# Mutational analysis of a minibinder against a YdhG-like protein

The target was a YdhG-like domain-containing protein with the sequence: MKTTSRPKSIEAYIARAPREVRGKLKELRAAIRKTAPKALEKISYGMPYYGYKGRLAYFAYAKAHIGLYVPPPVIAEHKKELKDYGTSTATVRFPLDKKLPIALIKKLIRARMKKNEAKTKKL

The site comprised several strands, their neighbouring loops and the target's N-terminal segment. A 67-residue minibinder faced it with helices 1 and 3, starting from the sequence: GPEAEKEERTRDEILRRIEASDTLEAAVEAIKAVLDKHGVPEDDARVLTSIFTPVAADYLKDKAARQ

Modelled complex:
């Protein structure tokens, strides 16, 4: 793997990405920011990270997909809606040759936000 | 800052251990070991392992194709 310096911002992360994926990275960023306008946005472990009363999401590009990572159990709870995508316990993969399902992405982010809010209210 | 530097060192070590692995199973165990070594809480480690597992899989597939 090529070792590069950590991007210091999501803007830098997107700018360093291959040109063909930049548009989709911008779309994903915009969807998350619109859904969670109060979330902290930063680079964590070398990738875009969002915090909102706890961990909200990470995303990263890969060779053939963009991965969205949301703490369990959000992905599992949306398994039926995500049936056409590769998933794991905490991840969904969006193929680069398909449009991003923006409405579904916003739904996943809202679901994690509600869970984080519920945990904070029990404190 | 110190926390960002720790995250960077942790990520870099994960990537080096993936590069040194010959199987996906070995790479996943290496990811978990590095996260444990750096004191990453188990819930966070679970998320980060799920992030880096596809990275390892893609790397190993590309490595096999080049050989």
């Amino acid at each position: 793997m090529k070792t590069t310096s950590r991007p210091k911002s999501i803007e830098a992360y997107i700018a360093r990405a291959p040109r063909e994926v930049r548009g989709k990275l911008k779309e994903l960023r915009a969807a998350i920011r619109k859904t969670a306008p109060k979330a902290l946005e930063k680079i964590s472990y070398g990738m875009p990270y969002y915090g909102y009363k706890g961990r909200l999401a990470y995303f990263a590009y890969a060779k053939a997909h963009i991965g969205l990572y949301v703490p369990p159990p959000v992905i599992a709870e949306h398994k039926k809606e995500l049936k056409d995508y590769g998933t794991s316990t905490a991840t969904v993969r969006f193929p680069l040759d398909k449009k991003l399902p923006i409405a579904l992405i916003k739904k996943l982010i809202r679901a994690r936000m509600k869970k984080n809010e519920a945990k904070t209210k029990k404190l | 800052g110190p926390e960002a530097e720790k995250e960077e060192r942790t990520r870099d070590e994960i990537l080096r251990r993936i590069e040194a692995s010959d199987t996906l199973e070995a790479a996943v165990e290496a990811i978990k070991a590095v996260l444990d070594k750096h004191g990453v809480p188990e819930d966070d480690a679970r998320v980060l392992t799920s992030i880096f597992t596809p990275v390892a899989a893609d790397y190993l597939k590309d490595k096999a194709a080049r050989q």

Binder helix 1 lay against target M1, R6, S44, Y45 and G46. Helix 3 covered a largely hydrophobic patch of target Y45, M47, Y58, Y69 and P71, flanked by R55 and K63.

All structures were predicted, and each effect came from comparing computed interfaces rather than from measurement. Every mutant was made from, and judged against, the best design so far, termed the incumbent.

## 1. Positions 7, 11, 15 and 50

The mutations were E to Y at position 7, R to I at 11, L to F at 15 and S to Y at 50. Binder E7 had hydrogen-bonded to target S44, R11 had contacted target Y45 and G46, L15 had met target M1, and S50 had grazed the area around target Y69. The set was predicted to be very harmful. The binder could not be placed reliably, and no single mutation could be blamed.

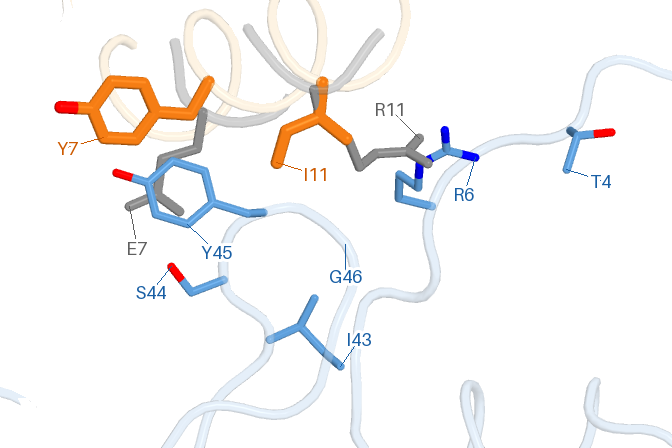
E to Y at position 7 and R to I at 11 near target S44, Y45 and G46, with old side chains gray, new ones orange and target residues blue. These views use one predicted model apiece and draw its polar contacts as dashes; the discussion ignores those that don't recur across predictions.

## 2. E to M at position 8

Binder E8 had formed a salt bridge with target R6. Methionine was predicted to be helpful, and this mutant became the incumbent. M8 stayed against R6 and also reached target Y45 and G46, while binder E7 gained a hydrogen bond to the Y45 backbone. Broader packing probably outweighed the loss of salt bridges here and between binder D62 and target K63.

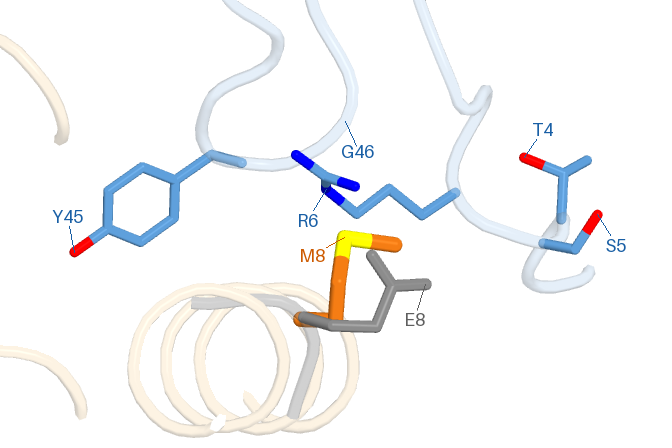
E to M at position 8, with target R6, Y45 and G46.

## 3. D to S at position 12

Binder D12 had rested against target T3. Serine was predicted to be harmless but no better, so the incumbent stood. S12 only brushed T3, suggesting that this contact contributed little.

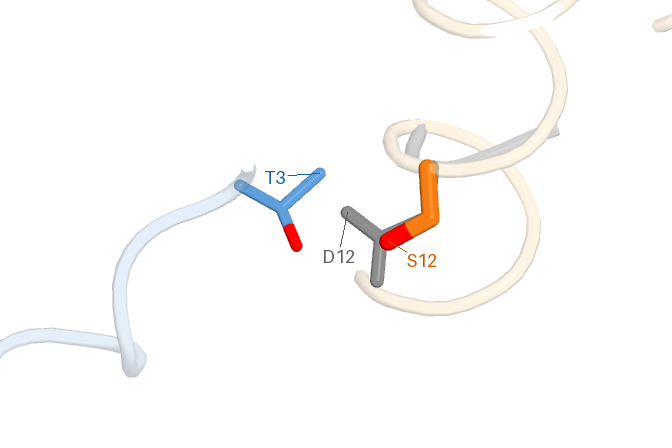
D to S at position 12, beside target T3.

## 4. R to E at position 11

Binder R11 had lain against target Y45 and hydrogen-bonded to the backbone of target T4. Reversing its charge was predicted to be severely harmful. No dependable binding arrangement emerged, but glutamate is shorter than arginine and its side chain cannot donate that bond, which may explain the loss.

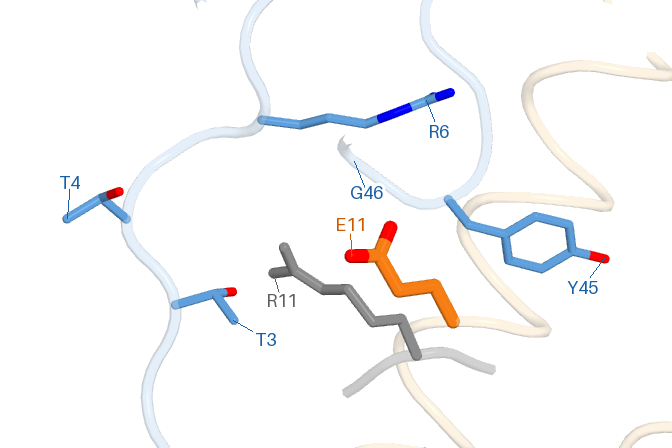
R to E at position 11, with target T4, R6 and Y45.

## 5. D to H at position 44

Binder D44, in helix 3, had made a salt bridge with target R55. Histidine was predicted to be very helpful and was carried forward. H44 remained against R55 and hydrogen-bonded to target Y58. Neighbouring binder D43 took over the salt bridge, and binder D62 paired with target K63 again. The design thus appeared to gain a hydrogen bond without giving up charge pairing.

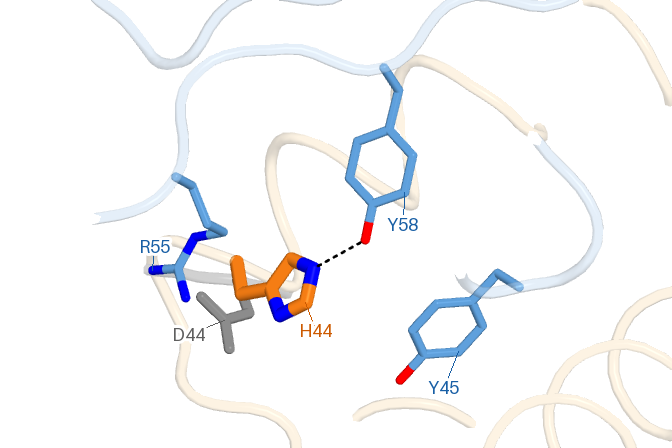
D to H at position 44, with target Y45, R55 and Y58.

## 6. Positions 7, 19, 52 and 55

This mutant combined E to K at position 7, E to D at 19, F to L at 52 and V to S at 55. Binder E7 had hydrogen-bonded to target S44 and the Y45 backbone, and E19 to the target M1 backbone. Binder F52 and V55 had only skimmed target M47 and M1, respectively.

The combination was predicted to be strongly harmful. The binder shifted, and K7 lost the hydrogen bonds and sat near target K42. Binder D19 left M1, L52 settled against M47, and S55 made little contact. Repulsion between the lysines was a plausible contributor, though it was not tested alone.

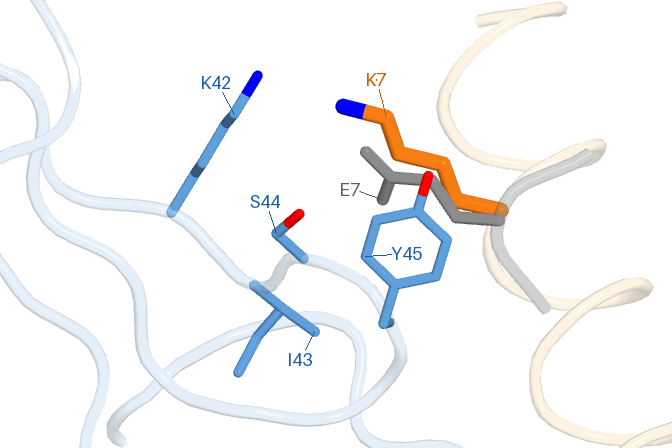
E to K at position 7, with target K42, S44 and Y45.

## 7. Positions 46, 47, 50 and 51

Helix 3 received R to Q at position 46, V to L at 47, S to A at 50 and I to P at 51. Binder V47 had contacted target Y58 and P71, and I51 had contacted target M47, Y58 and Y69. Binder R46 and S50 had been marginal to the interface.

Together the mutations were predicted to be helpful, and all four entered the incumbent. Binder L47 added contacts with target Y69 and V70, A50 sat against Y69, and P51 met target M47 and Y69, while Q46 had no lasting partner. Closer nonpolar packing around Y69 probably helped, despite proline's tendency to disturb helices, but the individual contributions were not separable.

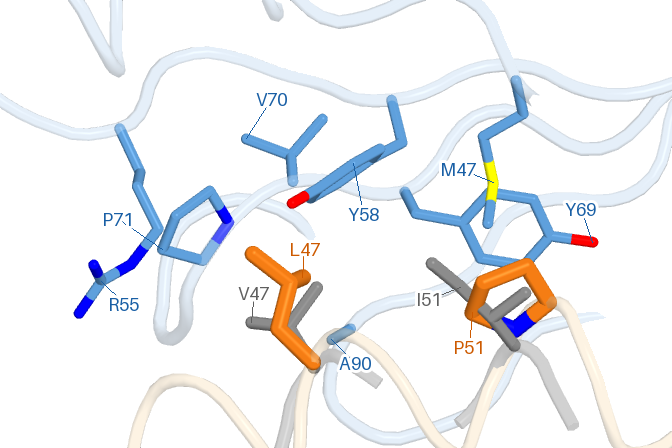
V to L at position 47 and I to P at 51, with target M47, Y58, Y69, V70 and P71.

## 8. L to F at position 48

Binder L48 had nestled against target Y45 and Y58. The mutation was predicted to be highly harmful, and it left the binder's placement uncertain. A larger, rigid ring may not have fitted the space that leucine occupied beside these tyrosines.

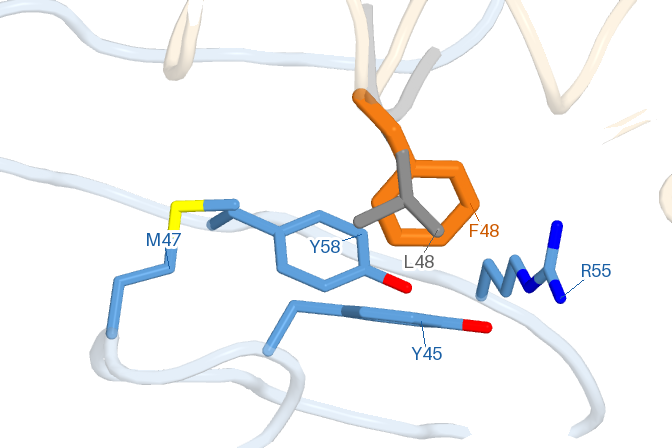
L to F at position 48, with target Y45, M47 and Y58.

## 9. A to T at position 50

Binder A50 had faced target Y69 directly. Threonine was predicted to be harmful. T50 still touched Y69, but helix 1 lost contacts with target T3, R6 and G46. The bulkier, branched side chain may have nudged the binder out of its best alignment.

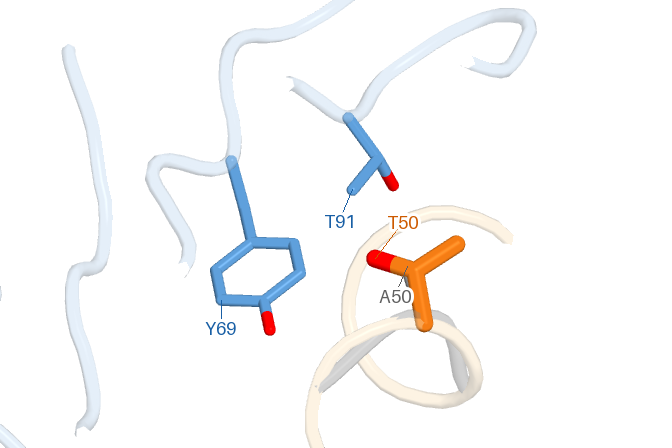
A to T at position 50, with target Y69 and T91.

## 10. E to R at position 19

Binder E19 had touched target M1 and hydrogen-bonded to its backbone. The charge reversal was predicted to be neutral and was not retained. R19 made no persistent contact, so the original bond appeared dispensable.

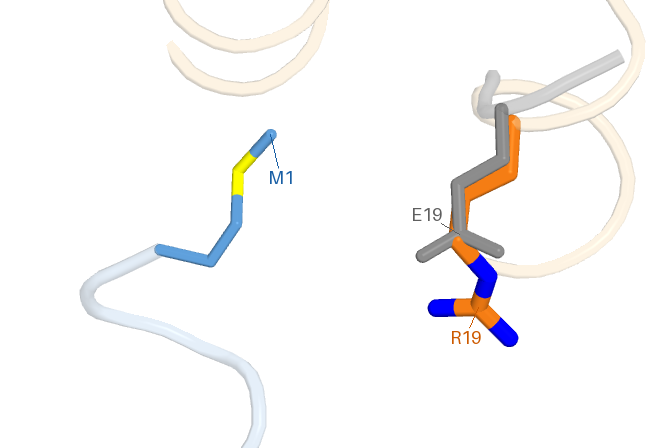
E to R at position 19, near target M1.

## 11. D to S at position 62

Binder D62 had formed a salt bridge with target K63. With serine predicted to be harmless, though no gain, the incumbent remained. S62 scarcely reached K63, implying that this peripheral ion pair added little.

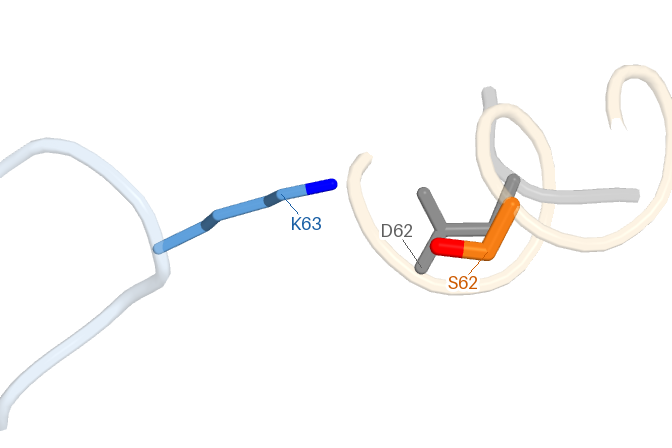
D to S at position 62, near target K63.

## 12. Positions 7, 35, 51 and 59

The mutations were E to G at position 7, L to Q at 35, P to L at 51 and Y to W at 59. Binder E7 had engaged target S44 and Y45, which L35 in helix 2 also grazed at Y45. Binder P51 had met target M47 and Y69, and Y59 had met target M1. This set was predicted to be very harmful. Without a trustworthy model of the complex, the cause remained unresolved, although glycine necessarily removed the side chain that bonded to S44.

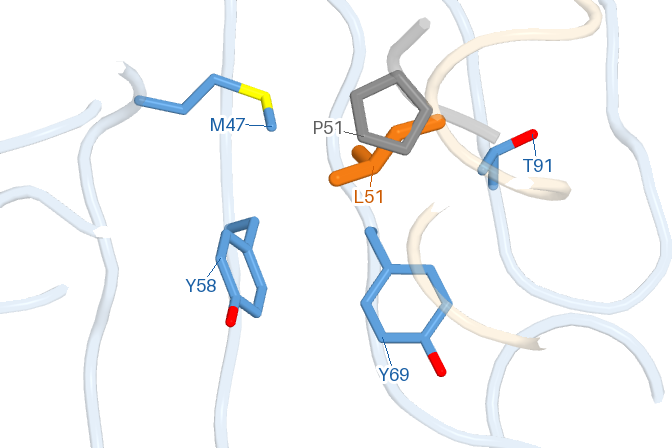
P to L at position 51, with target M47, Y58 and Y69.

## 13. L to I at position 15

Binder L15 had lain against target M1 and T3. Its isomer was predicted to be neutral and was not adopted. I15 kept these contacts, although binder Y59 lost touch with M1. Either aliphatic shape seemed adequate here.

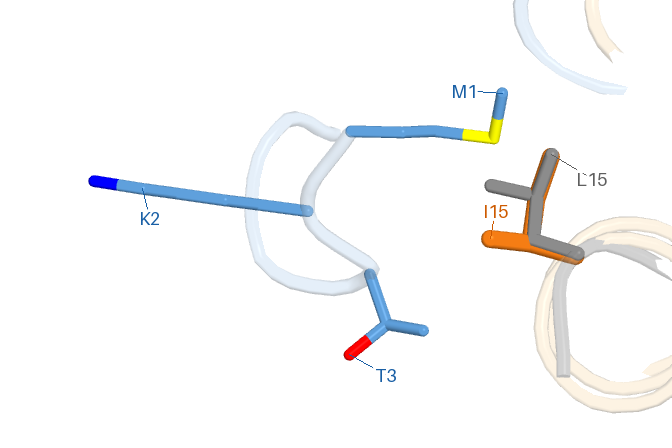
L to I at position 15, with target M1, K2 and T3.

## 14. D to Q at position 12

In this incumbent, binder D12 had made a salt bridge with target R6. Glutamine was predicted to be harmless, leaving the incumbent in place. Q12 had no stable partner, while binder E7 and R11 gained hydrogen bonds to the target Y45 backbone and some nearby packing was lost. As with serine earlier, the aspartate appeared unnecessary.

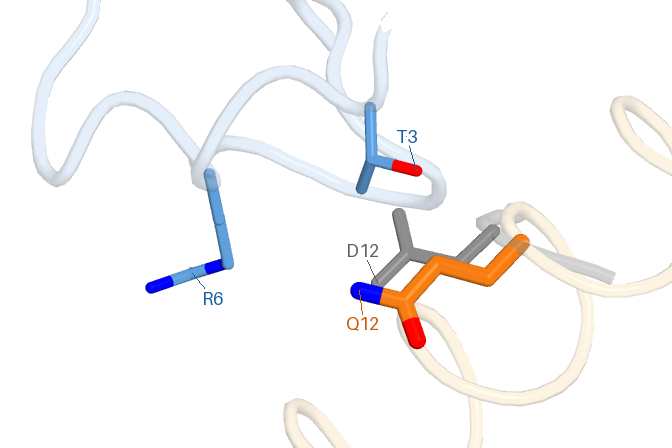
D to Q at position 12, with target T3 and R6.

## 15. H to E at position 44

Binder H44 had leaned on target R55 and hydrogen-bonded to target Y58. A return to an acidic residue was predicted to be harmful. E44 formed a salt bridge with R55 but lacked the bond to Y58. Since aspartate had also trailed histidine, engaging Y58 probably mattered more at this position than matching the charge of R55.

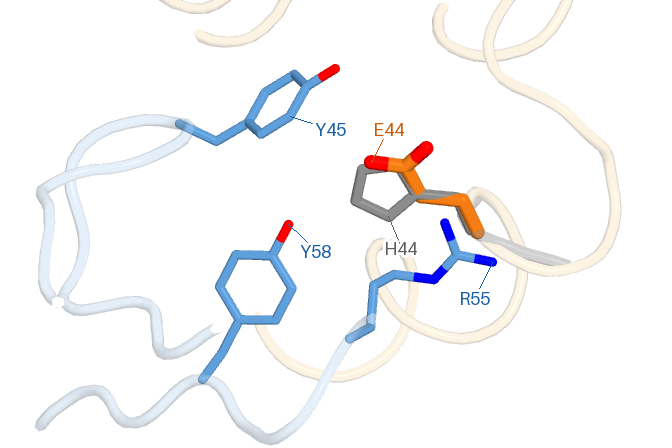
H to E at position 44, with target R55 and Y58.

## 16. T to I at position 10

Binder T10 had touched target Y45. Isoleucine was predicted to be neutral, so threonine stayed. I10 made the same contact, and its greater hydrophobicity apparently offered no advantage.

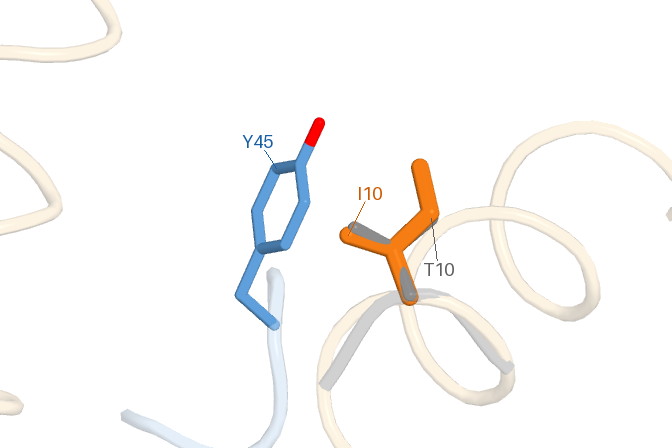
T to I at position 10, beside target Y45.

## 17. F to Y at position 52

Binder F52 had sat against target Y45 and M47. Adding a hydroxyl was predicted to be harmless but did not displace the incumbent. Y52 kept the M47 contact and exchanged packing against Y45 for a hydrogen bond to its backbone, perhaps an even trade.

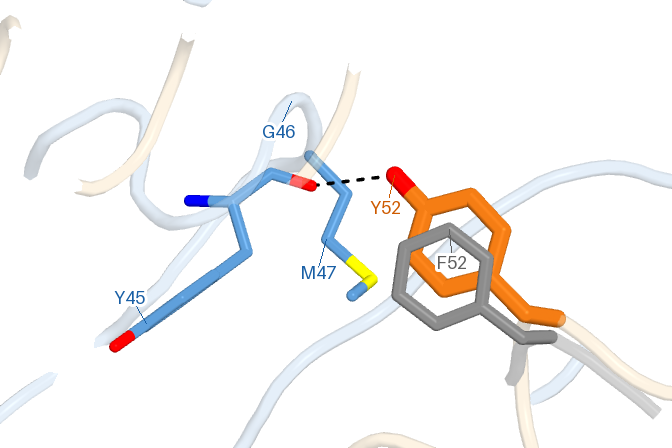
F to Y at position 52, with target Y45, G46 and M47.

## 18. Y to F at position 59

Binder Y59 had contacted target M1. Removal of the hydroxyl was predicted to be neutral and was not carried forward. F59 had no consistent target contact, again suggesting that individual interactions with M1 counted for little.

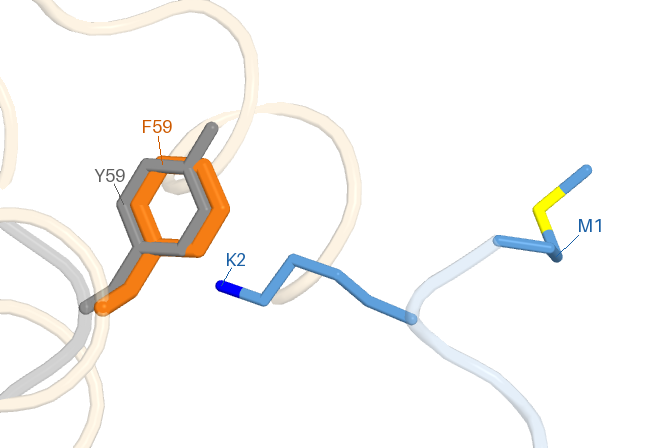
Y to F at position 59, with target M1 and K2.

## 19. Positions 7, 19, 48 and 58

This mutant carried E to Q at position 7, E to F at 19, L to M at 48 and D to L at 58. Binder E7, E19 and D58 had hydrogen-bonded to target S44, the M1 backbone and the K63 backbone, respectively. Binder L48 had adjoined target Y45 and Y58. The combination was predicted to be severely harmful and gave no reliable complex. Lost hydrogen bonds or altered packing at position 48 could have contributed, but neither was isolated.

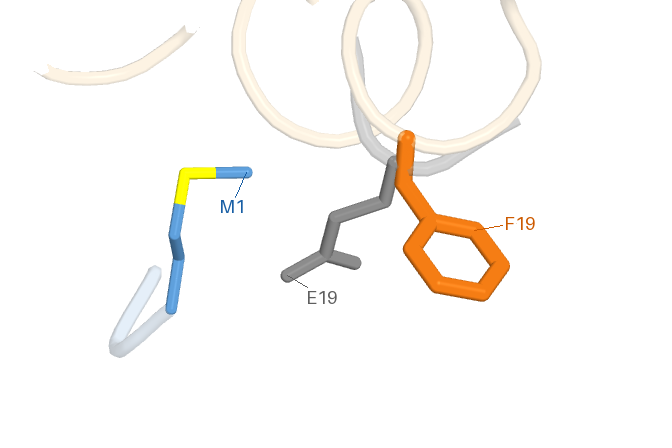
E to F at position 19 near target M1, with the mutant laid onto the incumbent's pose.

## The resulting design

Mutant 7 was the best design overall and was predicted to be far better than the start. It carried M8, H44, Q46, L47, A50 and P51 in the sequence: GPEAEKEMRTRDEILRRIEASDTLEAAVEAIKAVLDKHGVPEDHAQLLTAPFTPVAADYLKDKAARQ

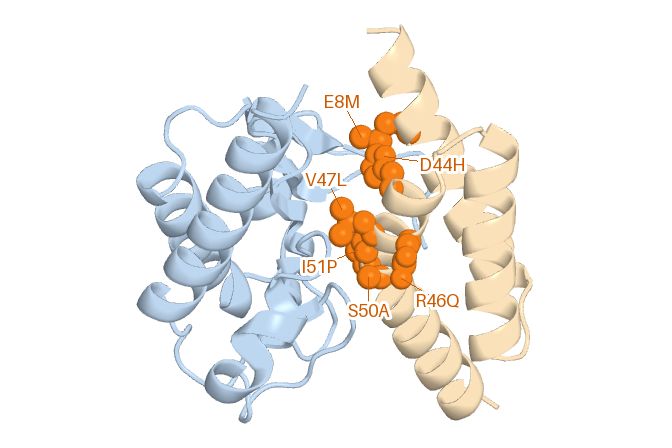
The whole final complex, with the target pale blue, the binder pale orange and side chains that differ from the start as orange spheres.

## What the predictions favored

On helix 3, the predictions favored a close nonpolar fit to target Y45, M47, Y58, Y69 and P71. Binder L47, A50 and P51 served well as a group, alongside leucine at 48 and either phenylalanine or tyrosine at 52. Extra bulk was disfavored in the form of threonine at 50 and especially phenylalanine at 48. At position 44, histidine, which reached both target R55 and Y58, was preferred to either acidic residue.

On helix 1, they favored methionine at 8 and arginine at 11 around the target's Y45 and G46 loop, and argued strongly against glutamate at 11. Keeping binder E7 for its hydrogen bond to target S44 also appeared prudent. Every mutant lacking it fared far worse, although each carried other mutations too.

Binder positions 10, 12, 15, 19, 59 and 62 tolerated the single mutations tried, even when a salt bridge or a contact with the target's N-terminus disappeared. Overall, the predictions favored well-fitted packing and hydrogen bonding around the target's central tyrosines over charge pairing at the edges of the site.